Design review: a nanobody against a Bacillaceae VOC family protein

The target is a VOC family protein from Bacillaceae.

Target sequence: MSKKIFTKVLQVGIVVDDVEAFVKKYEEDYGIGPWEVKFYNKENTKVHQEEKQFSIKVGFANLENVQFELIEPQDETSVYAKFLRENGPGLHHIALDTNNHDEVCQEMEKRGVPVIHSGESQRGTFTYLDLRKELGFIGEIYK

Starting nanobody, numbered sequentially along the chain: DVQLQASGGGSVQAGGSLRLSCVASQNVSSFEQMGWYRQVPGSQRERVALILGFVLAYAGSVEGRFTISRDNAKNSIYLQMNNLKPEDSAVYYCRAVDEGSYWGQGTQVTVSS

The two are predicted to dock like this:
């Protein structure tokens, strides 16, 4: 019996250098909106028993069947800051629902799919799976 | 400080229905995520249903039987549980996420054969 790993697309995540400017362009020039902009200051993340902090400004737009997320890093240490330095603004990830986050992580490790980031934070646990070779995108899953 | 109050659990025969409610101390439209989780003794909490903006998602074991909904006017989310099975018996928790992750108190659901 085949096992479903990814069950639904939830979100498209885009890293940008100026979230207010991109929100304005999305809304005024392309009619994508409305947007809510939030600031997540000094988010605490525990990775391999090491605590790390980063800050991001985030824009959300909710369409009928998918959420857009624009992420502007506020420091140089996050995976988003690294992405921005290496690529400029662009599509970072697709968030996918799963039946069980930990089982999917175990299956991805078994298949040799690299984990770019996995950690527990005050907002919960999320994981970036480097599925670029396999599927052409970075996958995000939530616990 | 965000507070979530879950209610609506109880005992029901297999095939029956229950509706869980979760009332938040602030506007529910302001959260990045809201959802329902459940936990059976000896296991980790598992996600049952999720609201991300307008997107709704469900665990495969409950899809087609459970419906999550949001009522902004009442600062509430609900879980309508239909065609309940004994394996749905668990403590159910609501969750909200914004700058942090907040949990309601559990409400017990017991489904008898």
């Amino acid at each position: 019996m085949s096992k479903k790993i990814f069950t639904k697309v939830l979100q498209v995540g885009i890293v940008v250098d100026d979230v207010e400017a991109f929100v304005k362009k999305y809304e005024e020039d392309y009619g994508i909106g409305p947007w809510e902009v939030k600031f997540y200051n000094k988010e605490n993340t525990k990775v391999h028993q090491e605590e790390k902090q980063f800050s991001i400004k985030v824009g959300f737009a909710n369409l009928e069947n998918v959420q857009f997320e624009l992420i502007e890093p506020q420091d140089e240490t996050s995976v988003y800051a690294k992405f921005l330095r290496e690529n400029g603004p662009g599509l970072h990830h697709i968030a996918l629902d799963t039946n069980n986050h930990d089982e999917v992580c175990q299956e991805m490790e078994k298949r040799g799919v690299p984990v770019i980031h996995s950690g527990e934070s005050q907002r919960g646990t999320f994981t970036y799976l480097d599925l670029r070779k396999e599927l052409g995108f970075i996958g995000e899953i939530y616990k | 400080d965000v507070q979530l109050q879950a209610s609506g659990g109880g005992s029901v025969q297999a095939g029956g229905s229950l509706r869980l409610s979760c009332v938040a101390s602030q506007n529910v439209s302001s959260f990045e995520q809201m959802g329902w989780y459940r936990q059976v003794p000896g296991s980790q909490r598992e996600r049952v249903a999720l609201i991300l903006g307008f997107v709704l998602a469900y665990a495969g074991s409950v899809e087609g039987r459970f419906t999550i909904s949001r009522d902004n006017a009442k600062n509430s989310i609900y879980l309508q549980m239909n065609n309940l099975k004994p394996e749905d018996s668990a403590v159910y928790y609501c969750r909200a996420v914004d700058e942090g992750s907040y949990w309601g108190q559990g409400t017990q659901v017991t489904v008898s054969s």

All structures and binding changes here are computed predictions, not measurements.

The first step makes Ser30Lys and Gln33Arg in CDR1, and binding is predicted to be favoured. Position 30 keeps its backbone hydrogen bond to target Lys38. Where Gln33 had no steady contact, arginine reaches target Tyr142 and hydrogen-bonds to the backbone of target Arg123. That reach probably outweighs the pairing of like charges, though neither replacement is tested alone. Both carry forward.

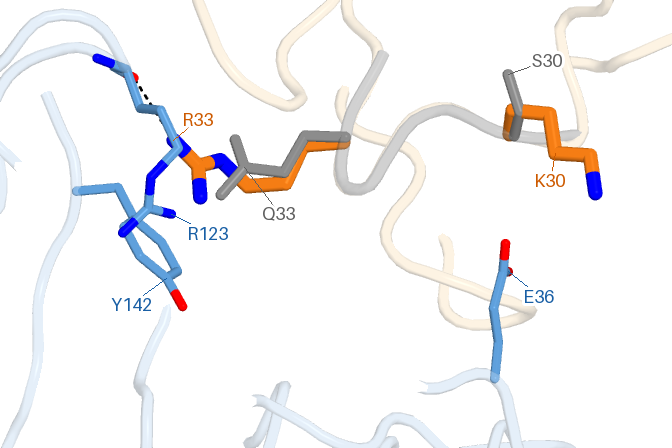
Gln33Arg and Ser30Lys with target Glu36, Arg123 and Tyr142, showing old side chains in gray, new ones in orange and target residues in blue. Dashes in these pictures mark polar contacts in a single prediction; the text follows the consensus of the predictions, so the two can differ.

With Ala57Arg in CDR2 and Val97Ser in CDR3, the nanobody is a far weaker predicted binder than the best design so far. Ala57 lay against target Asp97, and Val97 against target Arg123. The variant cannot be placed reliably, so its contacts offer no explanation. Both replacements are dropped.

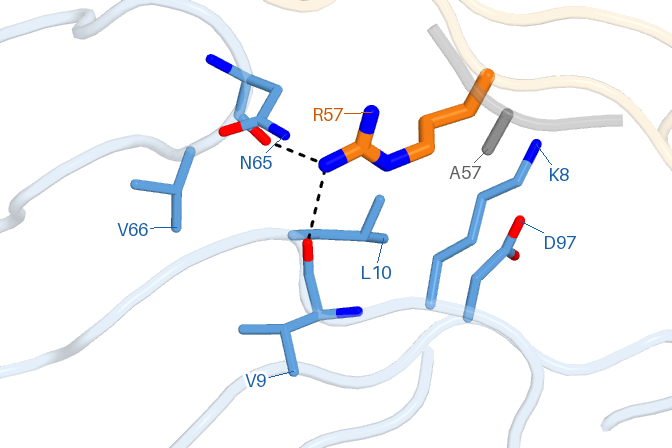
Ala57Arg with target Lys8, Leu10, Val66 and Asp97.

Under Phe54Met in CDR2 and Val97Trp, predicted affinity falls sharply. Phe54 covered target Asn62, Leu63 and Glu64. Tryptophan may be too bulky for valine's place beside target Arg123, but the binding arrangement is again uncertain. Neither is kept.

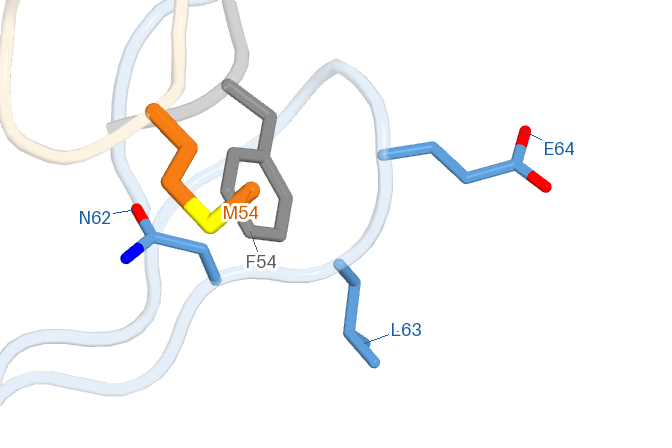
Phe54Met with target Asn62, Leu63 and Glu64.

Leu52Ile and Leu56Met in CDR2, with Asp98Thr in CDR3, amount to a neutral change in predicted binding. Position 52 stays on target Gln67 while trading Tyr142 for Leu10, and position 56 keeps its backbone bond to target Lys8. Thr98 exchanges a salt bridge to target Lys38 for a hydrogen bond. These look like even trades, and none is adopted.

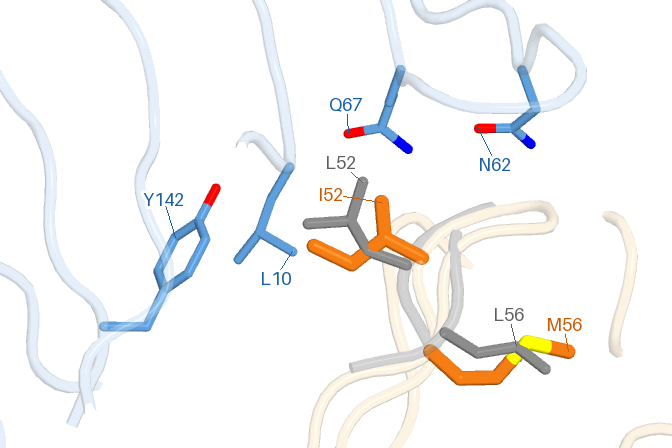
Leu52Ile and Leu56Met with target Leu10, Asn62, Gln67 and Tyr142.

With Leu52Phe and the CDR3 replacements Gly100Leu and Ser101Phe, the binder is expected to underperform the best design so far. Phe52 adds target Leu10 and Gln11, and Leu100 settles against target Gln122. However, Phe101 loses serine's backbone bond to that glutamine, and binder Tyr37 loses its bond to target Lys143. The added bulk may shift the fit, and the set is discarded.

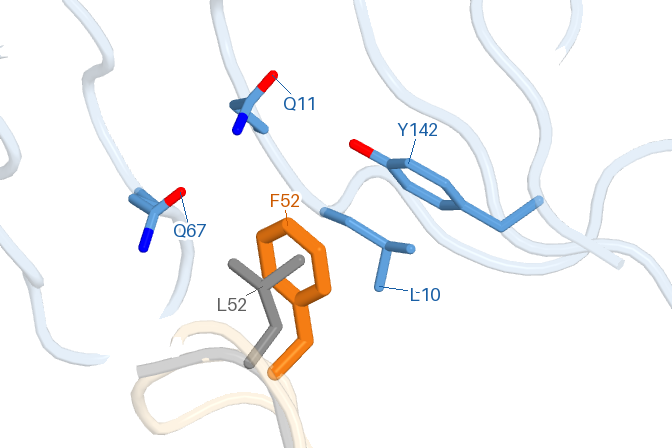
Leu52Phe with target Leu10, Gln11, Gln67 and Tyr142.

Asp98Phe with Ser101Thr gives predicted parity. Position 98 gives up its bonds to target Lys38 and Tyr40, and position 101 its backbone bond to target Gln122. Binder Glu32 and Gly100 pick up bonds to Tyr40 and Gln122 respectively, which may compensate. The best design so far stands.

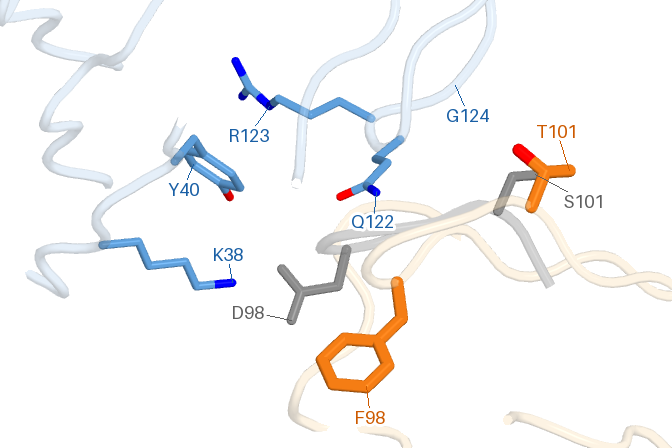
Ser101Thr and Asp98Phe with target Lys38, Tyr40, Gln122 and Arg123.

Under Arg33Trp, Leu50Ile in CDR2 and Arg95Leu in CDR3, the modelled interaction is disfavoured. Trp33 still meets target Arg123 and Tyr142, but the bonds from the two arginines to the backbones of target Arg123 and Lys143 disappear. Position 50 also leaves target Leu10. Lost polar anchoring is a plausible cause, and all three are dropped.

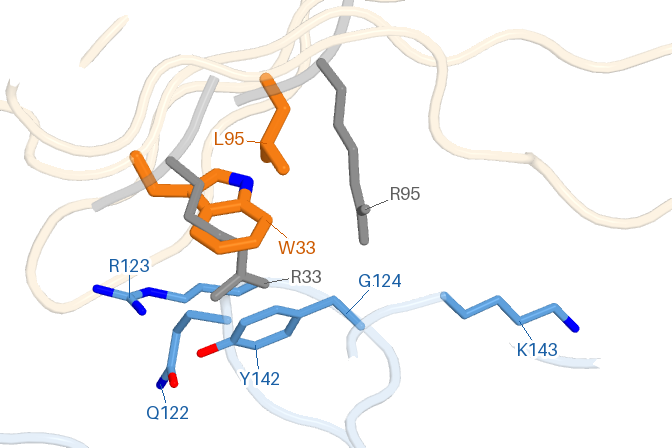
Arg33Trp and Arg95Leu with target Gln122, Arg123, Tyr142 and Lys143.

Lys30Arg, Arg33Phe and Leu52Phe together make an about equally effective binder in the prediction. Arg30 loses the backbone bond to target Lys38, while both new rings lie against target Arg123 and Tyr142. An aromatic residue at 33 therefore seems tolerable in this combination, with Arg95 still present. Nothing carries forward.

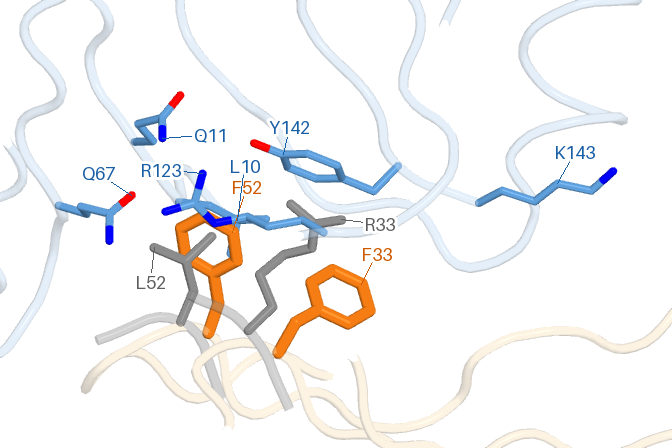
Leu52Phe and Arg33Phe with target Leu10, Gln67, Arg123 and Tyr142.

Under Phe54Lys and Val97Ile, predicted affinity goes up. Lysine covers the same target residues as the ring did, Asn62, Leu63 and Glu64, and its positive charge should suit the glutamate. Isoleucine stays against target Arg123 with one more carbon, and binder Arg47 gains a bond to the backbone of target Lys143. Both replacements join the best design so far.

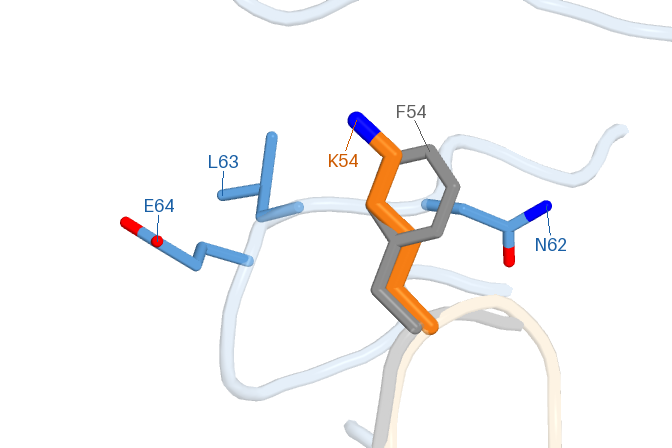
Phe54Lys with target Asn62, Leu63 and Glu64.

Leu52Phe with Leu56Ile is a predicted setback. The ring adds target Gln11, and Ile56 retains the backbone bond to target Lys8. Meanwhile, the framework's Tyr37 and Arg47 lose their bonds to the backbone of the target's last two residues, Tyr142 and Lys143. The ring may be displacing that end of the chain. The pair is rejected.

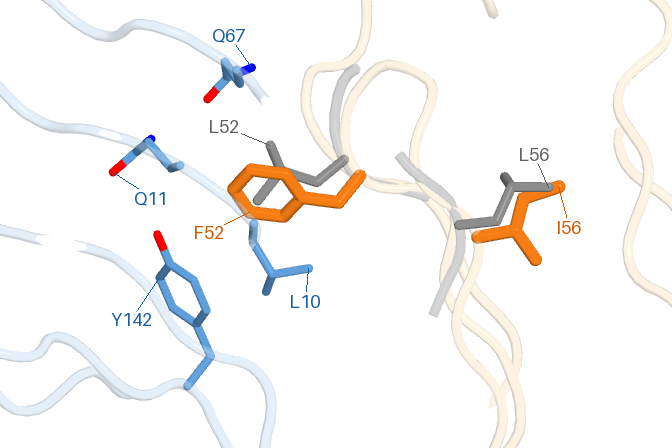
Leu52Phe and Leu56Ile with target Leu10, Gln11, Gln67 and Tyr142.

As long as Val28Ile in CDR1, Glu32Ser and the reversion Ile97Val are included, the binder is predicted to trail the best design so far. Position 28 makes no steady contact either way, and position 97 still meets target Arg123. The short Ser32 forfeits both the salt bridge to Arg123 and contact with target Phe60, which is the likeliest cost. None is retained.

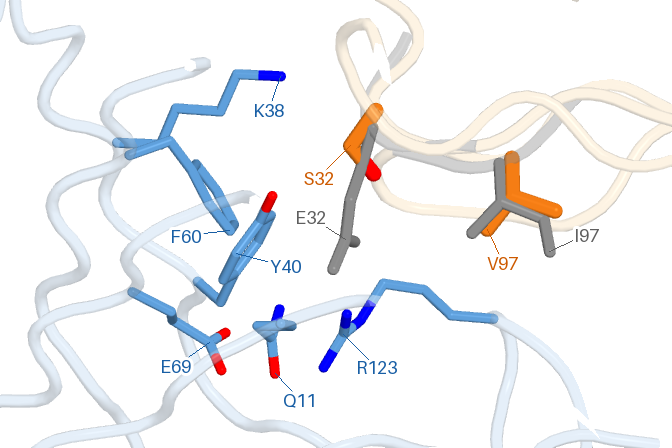
Glu32Ser and Ile97Val with target Lys38, Phe60, Glu69 and Arg123.

Lys54Asn with Ile97Pro brings a predicted affinity loss. Asn54 hydrogen-bonds to the backbones of target Asn62 and Leu63 but offers no charge to Glu64. Pro97 only grazes target Arg123, and binder Glu32 switches its salt bridge from that arginine to target Lys38. A looser hold on Arg123 may be responsible, and both are dropped.

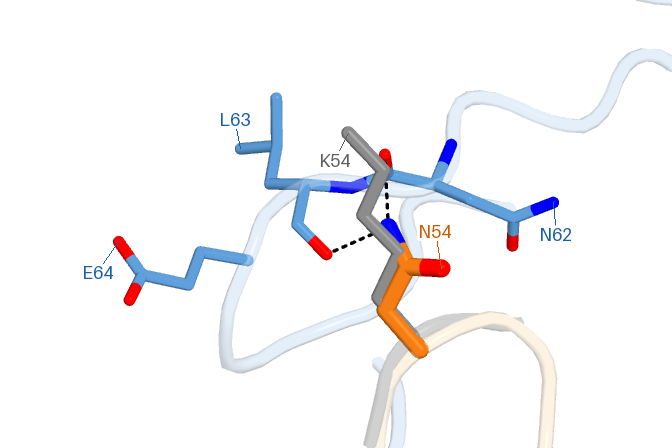
Lys54Asn with target Asn62, Leu63 and Glu64.

Under Gly53Gln in CDR2, Gly100Phe and Ser101Ala, binding is predicted to be less favourable. Gln53 and Phe100 firm up faint contacts with target Asn62 and Gln122 respectively, and Ala101 preserves serine's contacts. Binder Leu52 slips off target Tyr142, and Val55 off target Lys8. CDR2 may need the glycine to sit closely, though the contacts do not settle this. The set is discarded.

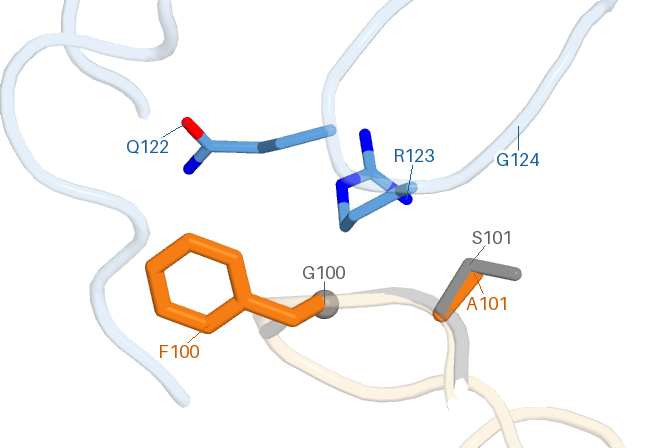
Ser101Ala and Gly100Phe with target Gln122, Arg123 and Gly124.

With Gly53Ala and Asp98Leu, the nanobody is a much weaker predicted binder. Ala53 meets target Asn62, Leu98 loses faint contacts with target Lys38 and Tyr40, and CDR1 lets go of target Lys38 and Phe60. Since phenylalanine at 98 was tolerated earlier, suspicion falls on the lost glycine, whose small size or flexibility may matter. Neither is kept.

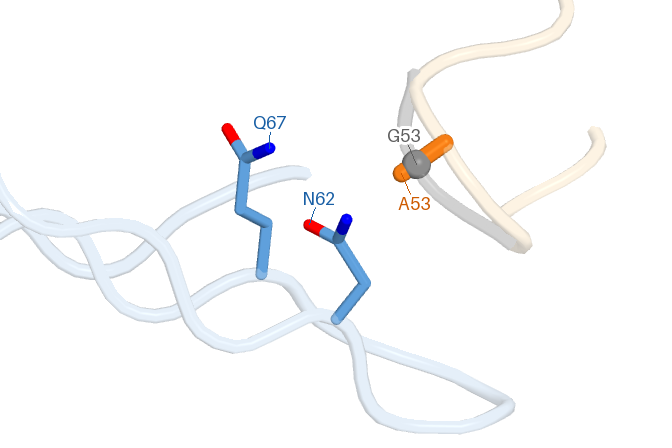
Gly53Ala with target Asn62 and Gln67.

Under Val55Thr in CDR2, Asp98Asn and Ser101Arg, computed affinity drops steeply. Val55 sat among target Lys8, Leu10, Asn65 and Val66, a partly hydrophobic patch that may disfavour a hydroxyl. Arg101 would also bring a positive charge toward target Arg123. With no dependable structure for the variant, these remain guesses. All three are dropped.

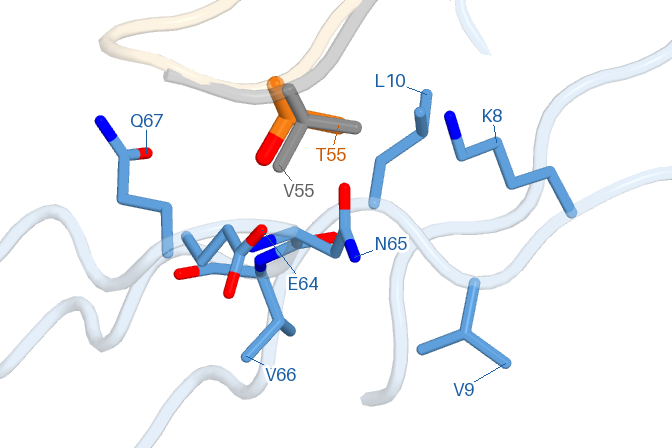
Val55Thr with target Lys8, Leu10, Asn65 and Val66.

Leu52Ile, Leu56Ile and Gly100Arg add up to a predicted improvement. The isoleucines preserve the contacts with target Leu10, Gln67 and Tyr142 and the backbone bond to target Lys8. Arg100 rests against target Gln122, and binder Asp98 now forms a salt bridge to target Lys38 and a hydrogen bond to Tyr40. CDR3 may be better seated, though similar contacts appeared in the weaker Gly100Phe variant. All three carry forward.

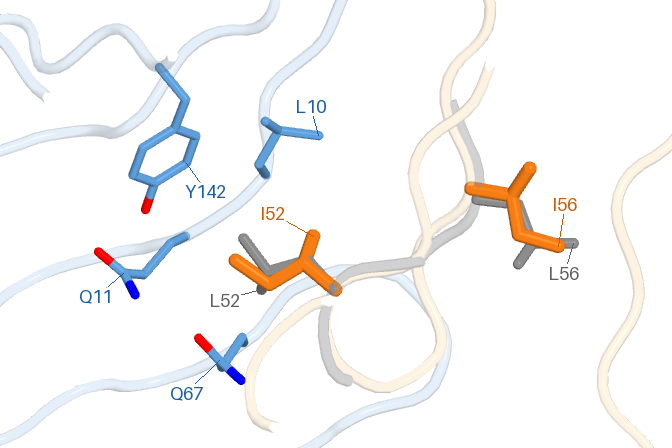
Leu52Ile and Leu56Ile with target Leu10, Gln11, Gln67 and Tyr142.

With Glu32Leu and Ile52Phe, the binder is expected to fall far behind the best design so far. Leu32 keeps target Phe60 and removes a like-charge pairing with target Glu69, but sacrifices the salt bridge to target Arg123. Phe52 again adds target Gln11, while binder Arg47 loses its bond to target Tyr142. The salt bridge seems worth the nearby repulsion, although the ring may share the blame. Both are rejected.

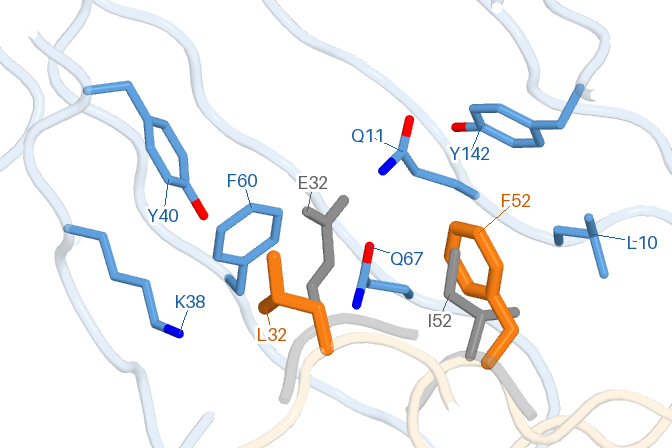
Ile52Phe and Glu32Leu with target Leu10, Gln11, Phe60 and Tyr142.

Val55Ser with Glu99Ser in CDR3 yields a large predicted loss. Ser55 touches target Leu10 and bonds to the backbone of Asn65 but leaves Val66, and binder Lys54 comes away from target Asn62 and Leu63. Ser99 keeps target Tyr40 but loses Asn44. Shortening these side chains probably loosens both loops, and neither replacement is kept.

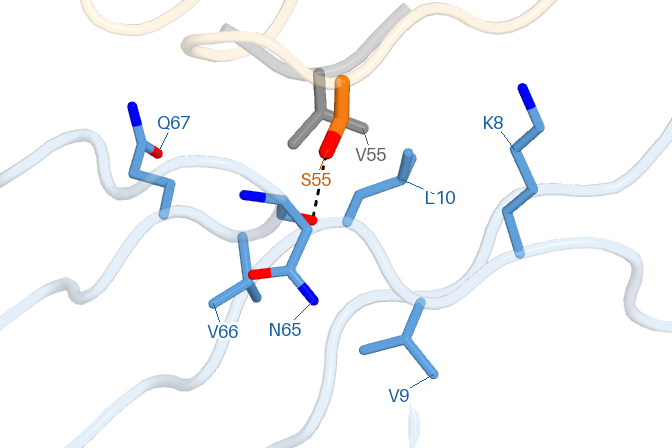
Val55Ser with target Leu10, Asn65, Val66 and Gln67.

The best design overall carries Ser30Lys, Gln33Arg, Leu52Ile, Phe54Lys, Leu56Ile, Val97Ile and Gly100Arg. It is predicted to bind far better than the start, with a confidently modelled interface in which binder Lys54 forms a salt bridge to target Glu64.

Final sequence: DVQLQASGGGSVQAGGSLRLSCVASQNVSKFERMGWYRQVPGSQRERVALIIGKVIAYAGSVEGRFTISRDNAKNSIYLQMNNLKPEDSAVYYCRAIDERSYWGQGTQVTVSS

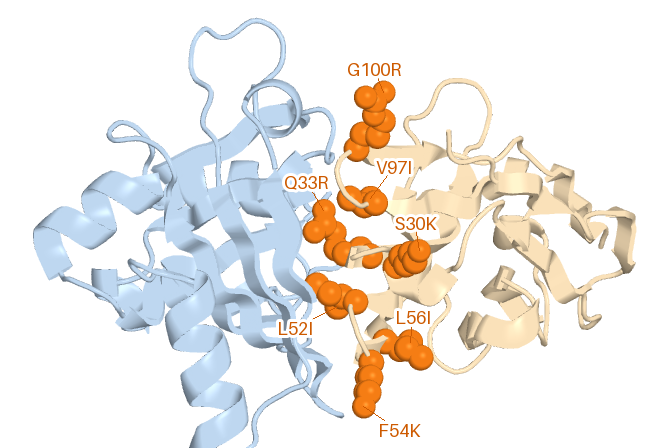
The final complex, with the target in pale blue, the binder in pale orange and side chains that differ from the start as orange spheres.

The predictions favour a binder that surrounds target Arg123 with glutamate at 32, a long side chain such as arginine at 33, and isoleucine or valine at 97. In CDR2 they favour a branched aliphatic residue at 52 against target Leu10, Gln67 and Tyr142, glycine at 53, lysine at 54 beside target Glu64, and valine at 55 against target Val66. Binder Tyr37, Arg47 and Arg95 are worth keeping for their bonds to the target's final residues, as is Glu99 beside target Tyr40 and Asn44. Arginine at 100 appears to suit target Gln122. Positions 30 and 56 bond through the backbone and look more permissive, and 98 tolerates some variation.

The predictions argue against removing the charge at 32, adding a side chain at 53, making 55 polar, or putting serine, proline or tryptophan at 97. Phenylalanine at 52 adds contact but never appears in an improved design. Because every step combines replacements, each of these preferences remains an inference.